Side-chain swaps in a minibinder against an MqsA family antitoxin

The target is a type II toxin-antitoxin system MqsA family antitoxin from Methanothrix.

Target sequence: MSSVAHDCCCKIGKMREGRHDFMARIEDEIIVIKDVTVLICDTCGEIEYTLEVSREIDRIRKEFLAGRLRARPLAAKEVVFKPQRADSIA

Starting binder sequence: SKITVRIPRYRPGREEATFKDITIAIHETKKDKTLKIVIIKDGKPSEPIIFFHVNFKVRMELAGETFVVRVEADGENWRITIRQN

Modelled complex:
């Protein structure tokens, strides 16, 4: 059993089992997979997925792409980043 | 040890990189924009790791060693980092 917290960038905390909502863009949609079992560093908060969990996430992705995934619709808003600054026109 | 591989994004194909006793096989599939990564150590391949989103770190065990695999976007390339032990 590994207790290697120093595999994390902080090298101080320990990786512990926790829960995390996975969010990703799949094609042109945002998919949230709630309550995924992950490893979380108890000091810096870095998140890692086990291979088994990553395969489950991929299986869910495949079900979504095949049109077989039943999911609750979420409302989302998109805003294009347009910072306000003085223009430099050649 | 740490191995970094850079490949063009969204260009389907297969790549391999070998460092000492570790071979990394990478396959970018056509339109679904996924990377399949297999780590091979001592002639034994891992189960494939499927990446379809950046900043996704996967920890795995292979041949008694721990590997952490990460894929990041870096301009027109994927930057693939494999850290061992």
């Amino acid at each position: 059993m590994s207790s290697v917290a120093h595999d994390c960038c902080c090298k101080i905390g320990k990786m512990r089992e926790g829960r995390h909502d996975f969010m990703a863009r799949i094609e042109d949609e945002i998919i949230v997979i709630k309550d995924v079992t992950v490893l979380i560093c108890d000091t810096c908060g870095e998140i890692e997925y086990t291979l088994e969990v990553s395969r489950e996430i991929d299986r869910i992705r495949k079900e979504f792409l095949a049109g077989r995934l039943r999911a609750r619709p979420l409302a989302a808003k998109e805003v294009v980043f347009k910072p306000q600054r003085a223009d430099s026109i050649a | 040890s740490k191995i970094t591989v850079r490949i063009p994004r969204y260009r389907p194909g297969r790549e391999e990189a070998t460092f000492k006793d570790i071979t990394i096989a990478i396959h970018e599939t056509k339109k679904d924009k996924t990377l399949k990564i297999v780590i091979i150590k001592d002639g034994k391949p891992s189960e494939p790791i499927i990446f379809f989103h950046v900043n996704f770190k996967v920890r795995m065990e292979l041949a008694g060693e721990t590997f952490v695999v990460r894929v990041e976007a870096d301009g027109e390339n994927w930057r693939i980092t494999i850290r061992q032990n």

All structures here are computer models, and every effect on binding is predicted from them, not measured.

Trial 1 applies P48V/R59D to the starting binder, our first incumbent, and is predicted to be severely damaging. Binder Pro48 only grazes the target, but Arg59 forms a salt bridge with target Glu48 and backbone hydrogen bonds with target Tyr49 and Leu51. The variant has no reliable docked model. Aspartate would face Glu48 with a like charge, a plausible cause, though either swap could contribute.

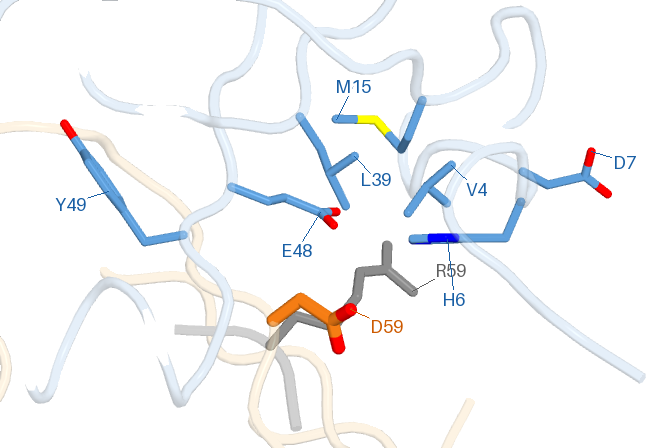
R59D near target Glu48 and Tyr49, with the old side chain gray, the new one orange and target residues blue. In every panel, a dashed line is a polar contact in that particular model; some don't hold up in repeat predictions, and the text doesn't count them.

Trial 2 tests P48F/H53F, and predicted affinity is lower. Binder Phe48 rests against target Leu51, and Phe53 adds target Phe22 to the Ala24 contact that histidine had. However, binder Phe52 loses target Phe22 and Ile26. The new rings may be displacing a well-seated neighbor, so added contact need not be a net gain.

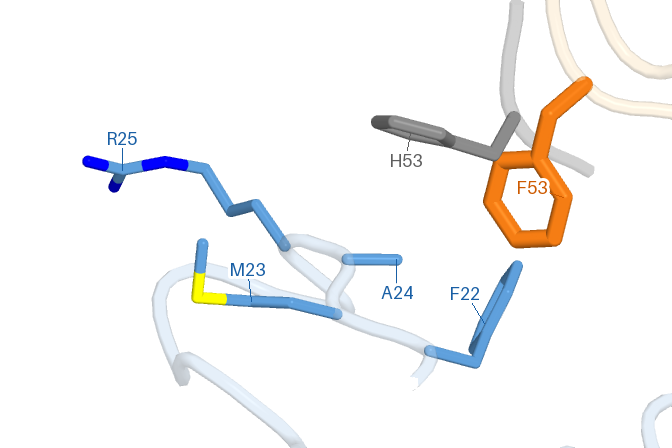
H53F beside target Phe22 and Ala24.

With H53M/V58S in trial 3, predicted binding is much weaker. In the incumbent, binder His53 touches target Ala24, and the strand residue Val58 lies against Leu51 and Ser54 of a target helix. No dependable complex emerges for the variant. Serine offers less nonpolar surface than valine and favors strands less, which may matter here.

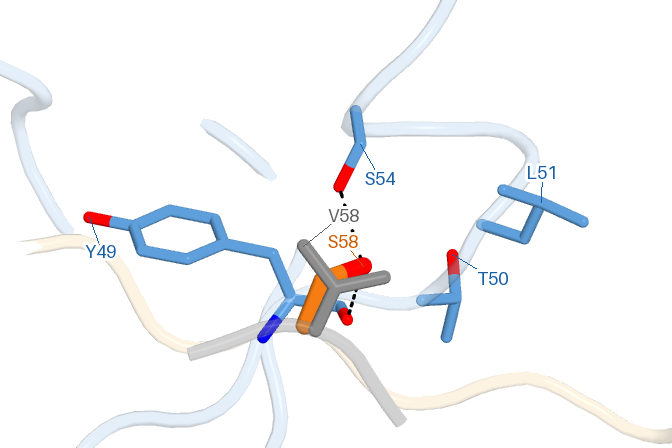
V58S with target Leu51 and Ser54.

Trial 4, E47L/V58Q, is predicted to weaken binding greatly. It removes binder Glu47, a loop residue lying against target Arg55, and puts an amide where Val58 meets target Leu51. The binding mode is again uncertain. Both polar replacements of Val58 suggest a need for a nonpolar side chain, although neither comes alone.

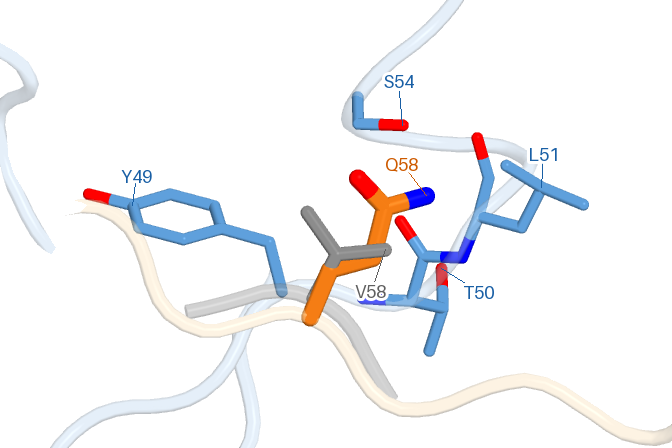
V58Q near target Leu51 and Ser54, with the variant laid onto the earlier design's pose.

Trial 5 introduces H53A/K57I, and computed binding goes up. In the binder loop, Ala53 touches target Phe22 instead of Ala24, which binder Phe52 now reaches. On the strand, Ile57 gives up lysine's salt bridges to target Glu46 and Glu48 but still lies against both and keeps the backbone hydrogen bond to target Tyr49. Alanine may leave Phe52 more room, while beta-branched isoleucine may steady the strand. This variant becomes the incumbent.

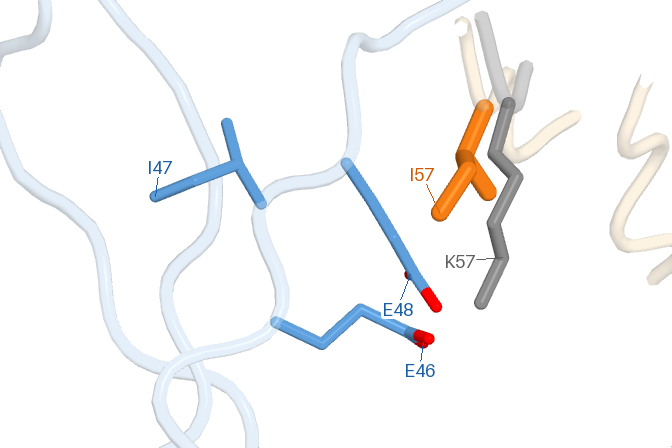
K57I against target Glu46, Ile47 and Glu48.

In trial 6, F56M/R83M is predicted to strengthen binding. Binder Phe56 contacted target Phe22, Tyr49, Ser54 and Ile57, whereas Met56 retains only Phe22, so its contacts do not explain the gain. Binder Met83 stays against target Cys9 and removes a positive charge near target Lys11, possibly easing repulsion. Both swaps pass into the new incumbent.

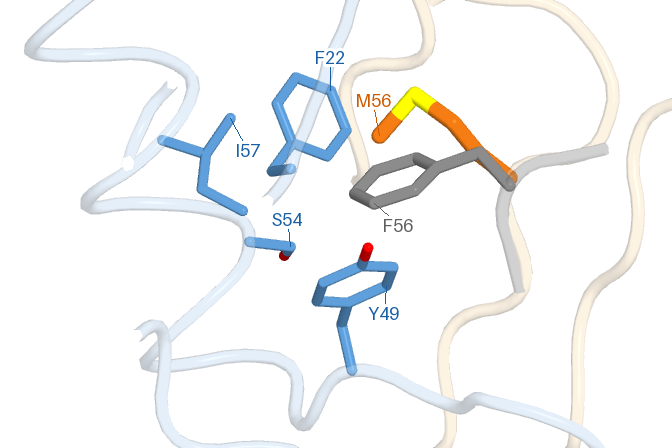
F56M among target Phe22, Tyr49, Ser54 and Ile57.

Trial 7 combines A17V/N55K/M83R, and predicted affinity is higher. Binder residue 17 has no stable target contact in either form. Lys55 forms a salt bridge to target Glu46 where asparagine had no steady partner, making it the likeliest contributor. Binder Arg83 returns, still touching target Cys9 and again near Lys11, so that repulsion seems bearable. This design takes over as incumbent.

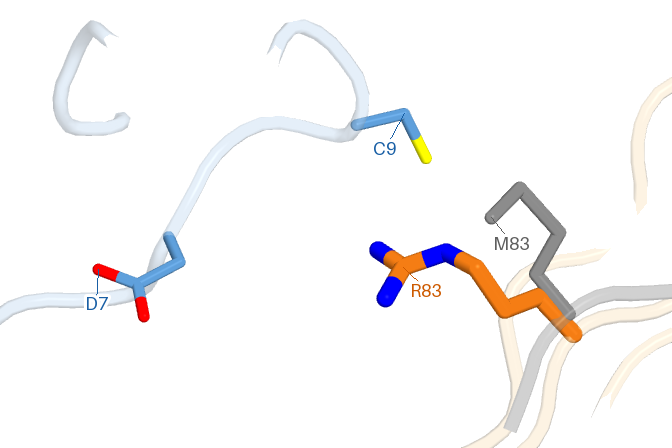
M83R near target Asp7 and Cys9.

For trial 8, V17A/V38I/I57K, computed binding goes down sharply. Binder residues 17 and 38 have no lasting target contact before or after. Lys57 regains its salt bridges to target Glu46 and Glu48, but binder Lys55 loses Glu46, and binder Asp32 and Thr34 lose target Arg61. Charge pairing at one position can evidently come with losses elsewhere.

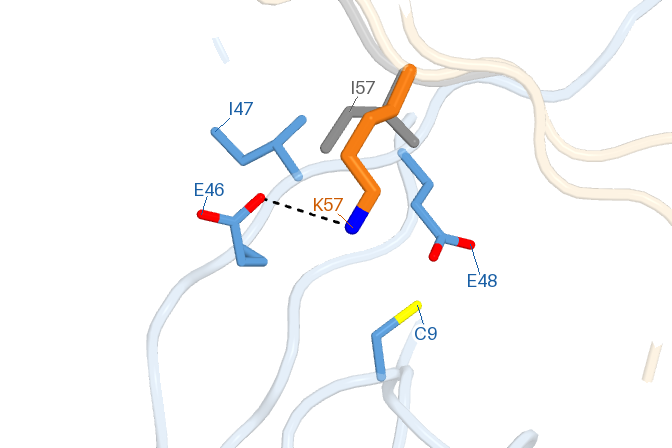
I57K with target Glu46 and Glu48.

Trial 9 makes the swaps I57Q/R70L, and predicted binding is weaker. Binder Gln57 keeps the backbone bond to target Tyr49 and adds hydrogen bonds to target Glu46 and the backbone of Ile47. On the next binder strand, Leu70 cannot replace the salt bridge from Arg70 to Glu46. The new hydrogen bonds apparently do not repay the loss of that bridge, of the isoleucine, or of both.

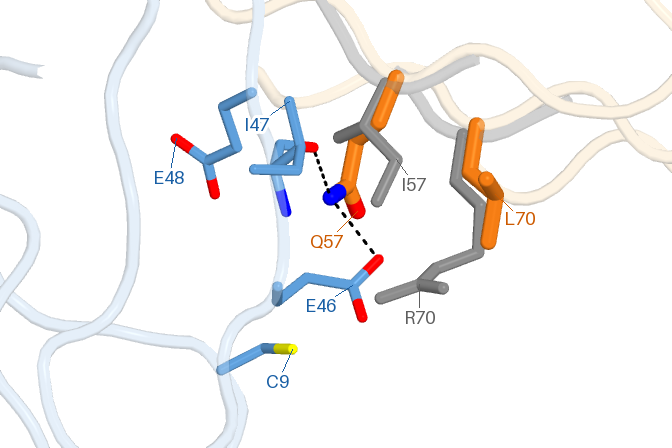
I57Q and R70L near target Cys9, Glu46, Ile47 and Glu48.

Trial 10, T23I/I57K, is predicted to be very damaging. Binder residue 23 makes no steady target contact as threonine or isoleucine. Lys57 again pairs with target Glu46 and Glu48, while binder Lys55 loses its bridge. The same pattern with a different companion swap points toward lysine at 57 as the liability.

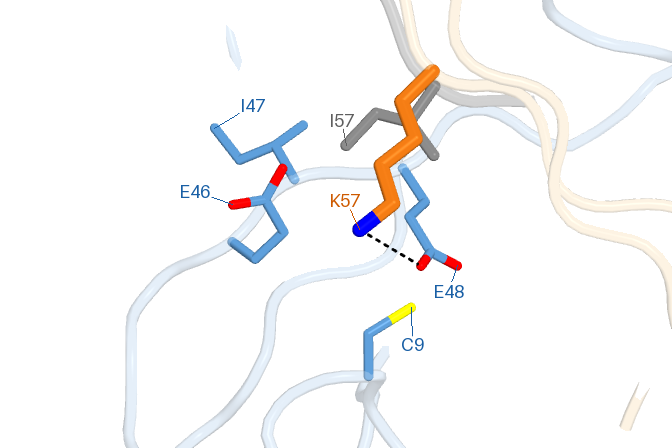
I57K beside target Glu46, Ile47 and Glu48.

In trial 11, A53Q/E61A gives a much lower predicted affinity. Binder Gln53 touches target Phe22 just as alanine did, and binder residue 61, on the strand that pairs with the target, has no consistent contact either way. The contacts leave this large drop unexplained.

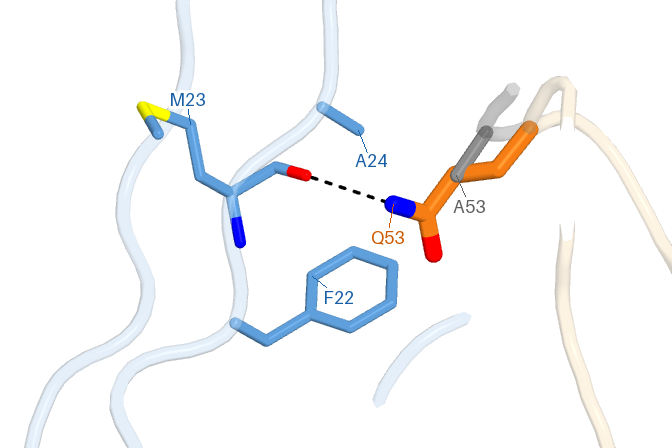
A53Q next to target Phe22, Met23 and Ala24.

Trial 12 pairs I57K/R83V, and predicted binding is far weaker. Binder Val83 keeps the contact with target Cys9 and removes the like charge near target Lys11, yet this does not rescue the design. Lys57 once more bridges target Glu46 and Glu48 as binder Lys55 lets go of Glu46. The repeated penalty suggests that isoleucine's shape is worth more here than lysine's charge.

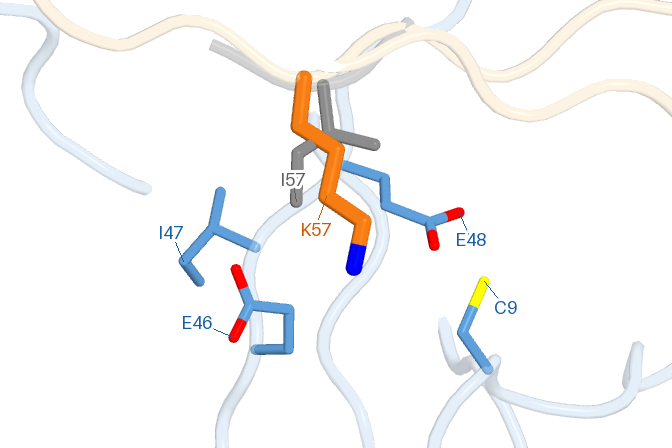
I57K near target Cys9, Glu46 and Glu48.

With D32Y/V68T/R70Q in trial 13, computed binding goes down. In a binder loop, Tyr32 trades aspartate's salt bridge to target Arg61 for contact with target Leu65. Binder Gln70 loses the bridge to target Glu46, while residue 68 only brushes the target as valine or threonine. The lost charge pairs are the likely cost, though their shares cannot be separated.

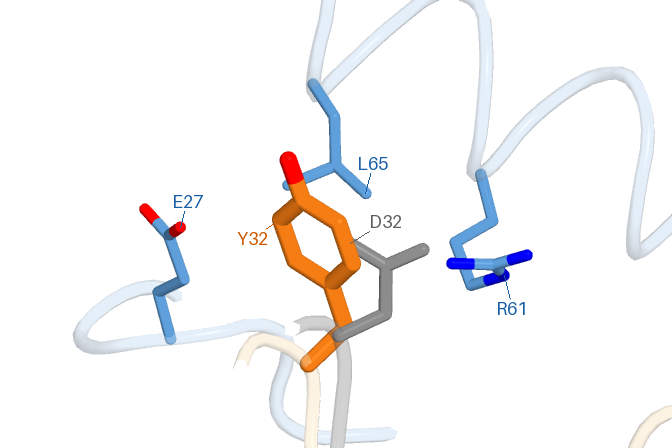
D32Y with target Glu27, Arg61 and Leu65.

Trial 14, A53Q/I57L, is predicted to weaken binding substantially. Binder Gln53 adds contact with target Ala24 and a hydrogen bond to the backbone of target Met23, and Leu57 keeps isoleucine's partners. However, binder Phe52 loses Ala24, and binder Lys55 loses target Glu46. Glutamine may crowd the loop, and leucine lacks isoleucine's beta branch; either could be responsible.

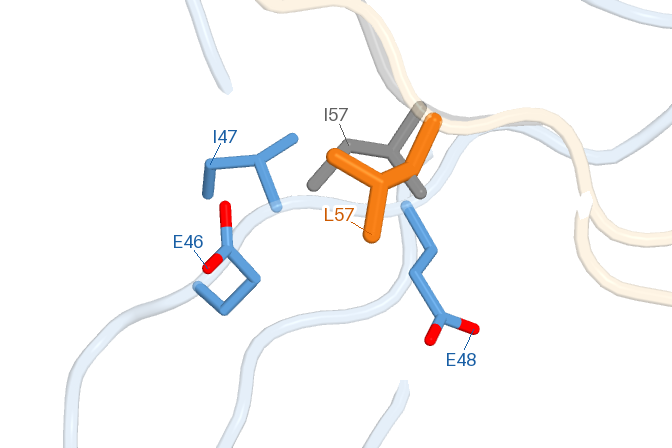
I57L against target Glu46, Ile47 and Glu48.

Trial 15 tries E47M/I49K, and predicted affinity falls steeply. Binder Met47 still touches target Arg55 but cannot form the salt bridge that Glu47 has in the incumbent. Binder Lys49 leaves target Leu51, where isoleucine sat, for target Ser54 and a bridge to Asp58. Binder Met60 also loses Leu51. Uncovering this leucine probably costs more than the new charge pair returns.

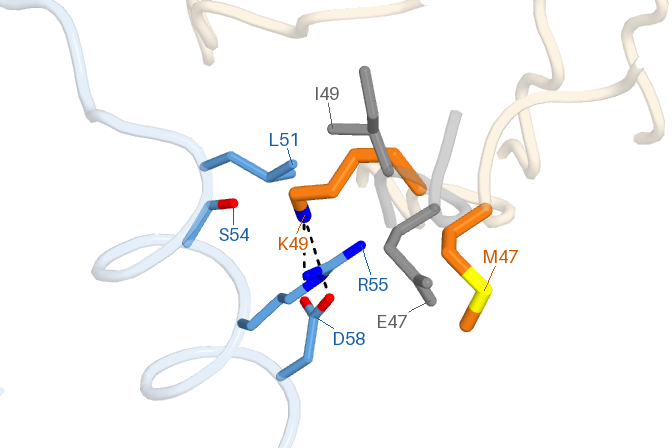
I49K and E47M along target Leu51, Ser54, Arg55 and Asp58.

In trial 16, F52E/I57W/R59N is predicted to be highly damaging. In the incumbent, binder Phe52 nestles among target Phe22, Ala24, Ile26, Ile57 and Arg61, and binder Arg59 reaches target His6, the backbone of Asp7, and Glu48. The variant cannot be placed with confidence. A charge in a largely nonpolar pocket, a bulky ring at binder position 57 and the loss of arginine could each be to blame.

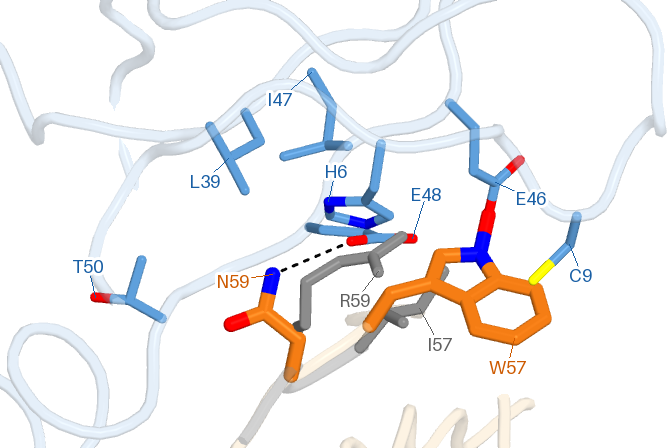
R59N and I57W near target His6, Glu46 and Glu48.

For A53E/R59Q/R70I in trial 17, computed binding drops a long way. Binder Glu53 shifts from target Phe22 to Ala24 and the backbone of Arg25. Gln59 preserves the backbone bonds to target Tyr49 and Leu51 but loses the bridge to target Glu48, and Ile70 loses the bridge to target Glu46. Strand pairing survives, so it seems insufficient without suitable side chains.

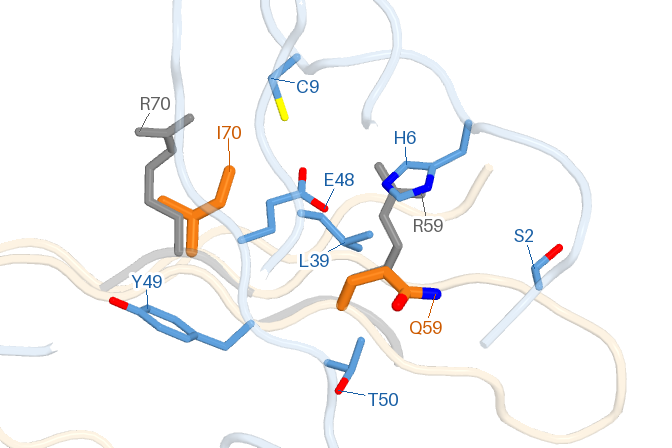
R59Q and R70I near target His6, Cys9, Leu39 and Glu48.

Trial 18, D32F/E47T, yields weaker predicted binding. Binder Phe32 merely skims target Arg61, and Thr47 touches target Arg55 without a charge to pair with it. Each swap removes a salt bridge to the target helix, and neutral contact appears to be a poor substitute.

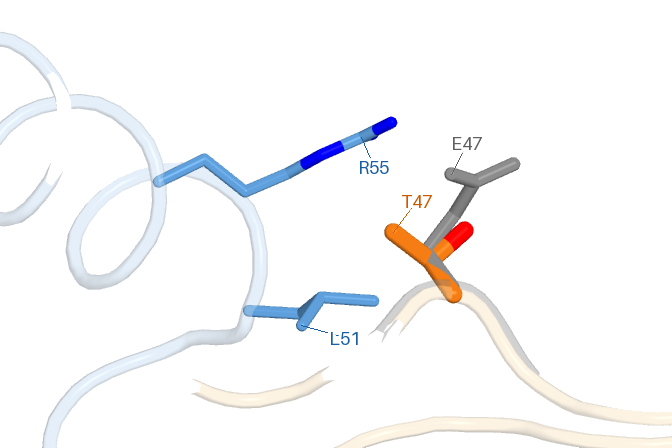
E47T beside target Leu51 and Arg55.

Trial 19 introduces F52K/M56I, and predicted affinity is far lower. In the incumbent, binder Phe52 and Met56 share target Phe22, with Met56 also meeting target Tyr49 and Ser54. Modelling gives no trustworthy arrangement for the variant. Lysine, like glutamate before it, would bring charge into the Phe52 pocket, though isoleucine may also fit poorly at 56.

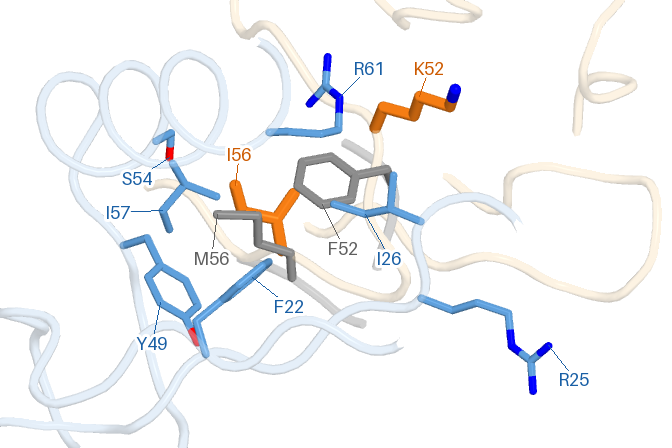
F52K and M56I among target Phe22, Ile26, Tyr49, Ile57 and Arg61.

The best design overall is the incumbent from trial 7, which differs from the start by A17V/H53A/N55K/F56M/K57I. Its modelled interface is confident, and its predicted binding is much stronger than the starting binder's.

Final binder sequence: SKITVRIPRYRPGREEVTFKDITIAIHETKKDKTLKIVIIKDGKPSEPIIFFAVKMIVRMELAGETFVVRVEADGENWRITIRQN

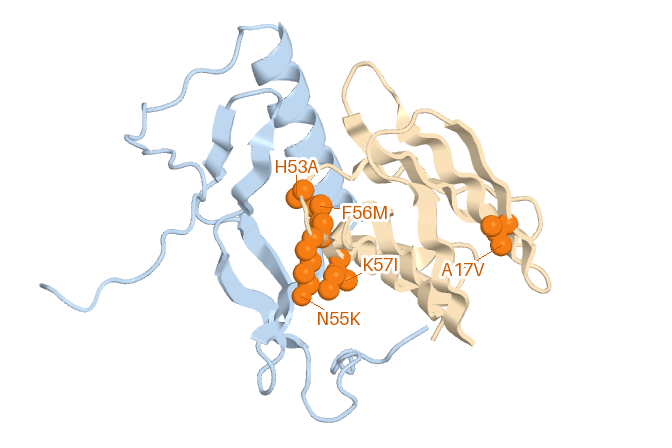
The final complex, with the target pale blue, the binder pale orange and side chains that differ from the start as orange spheres.

The predictions favor a binder strand whose residues 57 and 59 pair through the backbone with target Tyr49 and Leu51. At binder position 57 they favor isoleucine, even beside two glutamates. Positive charge is better placed at binder Lys55 and Arg70, facing target Glu46, and at Arg59, facing target Glu48. Acidic binder residues at 32 and 47 complement target Arg61 and Arg55.

They also favor nonpolar cover. Binder Phe52 fills the pocket around target Phe22, Ile26 and Ile57, with small Ala53 and flexible Met56 beside it, while binder Ile49, Val58 and Met60 lie along the helix at target Leu51 and Ser54. They argue against charge at binder positions 49 and 52, polar residues at 58, larger residues at 53, lysine at 57, and removing the arginines at 59 and 70. Since every trial combines swaps, each of these preferences is an inference, firmest where it recurs with different companions.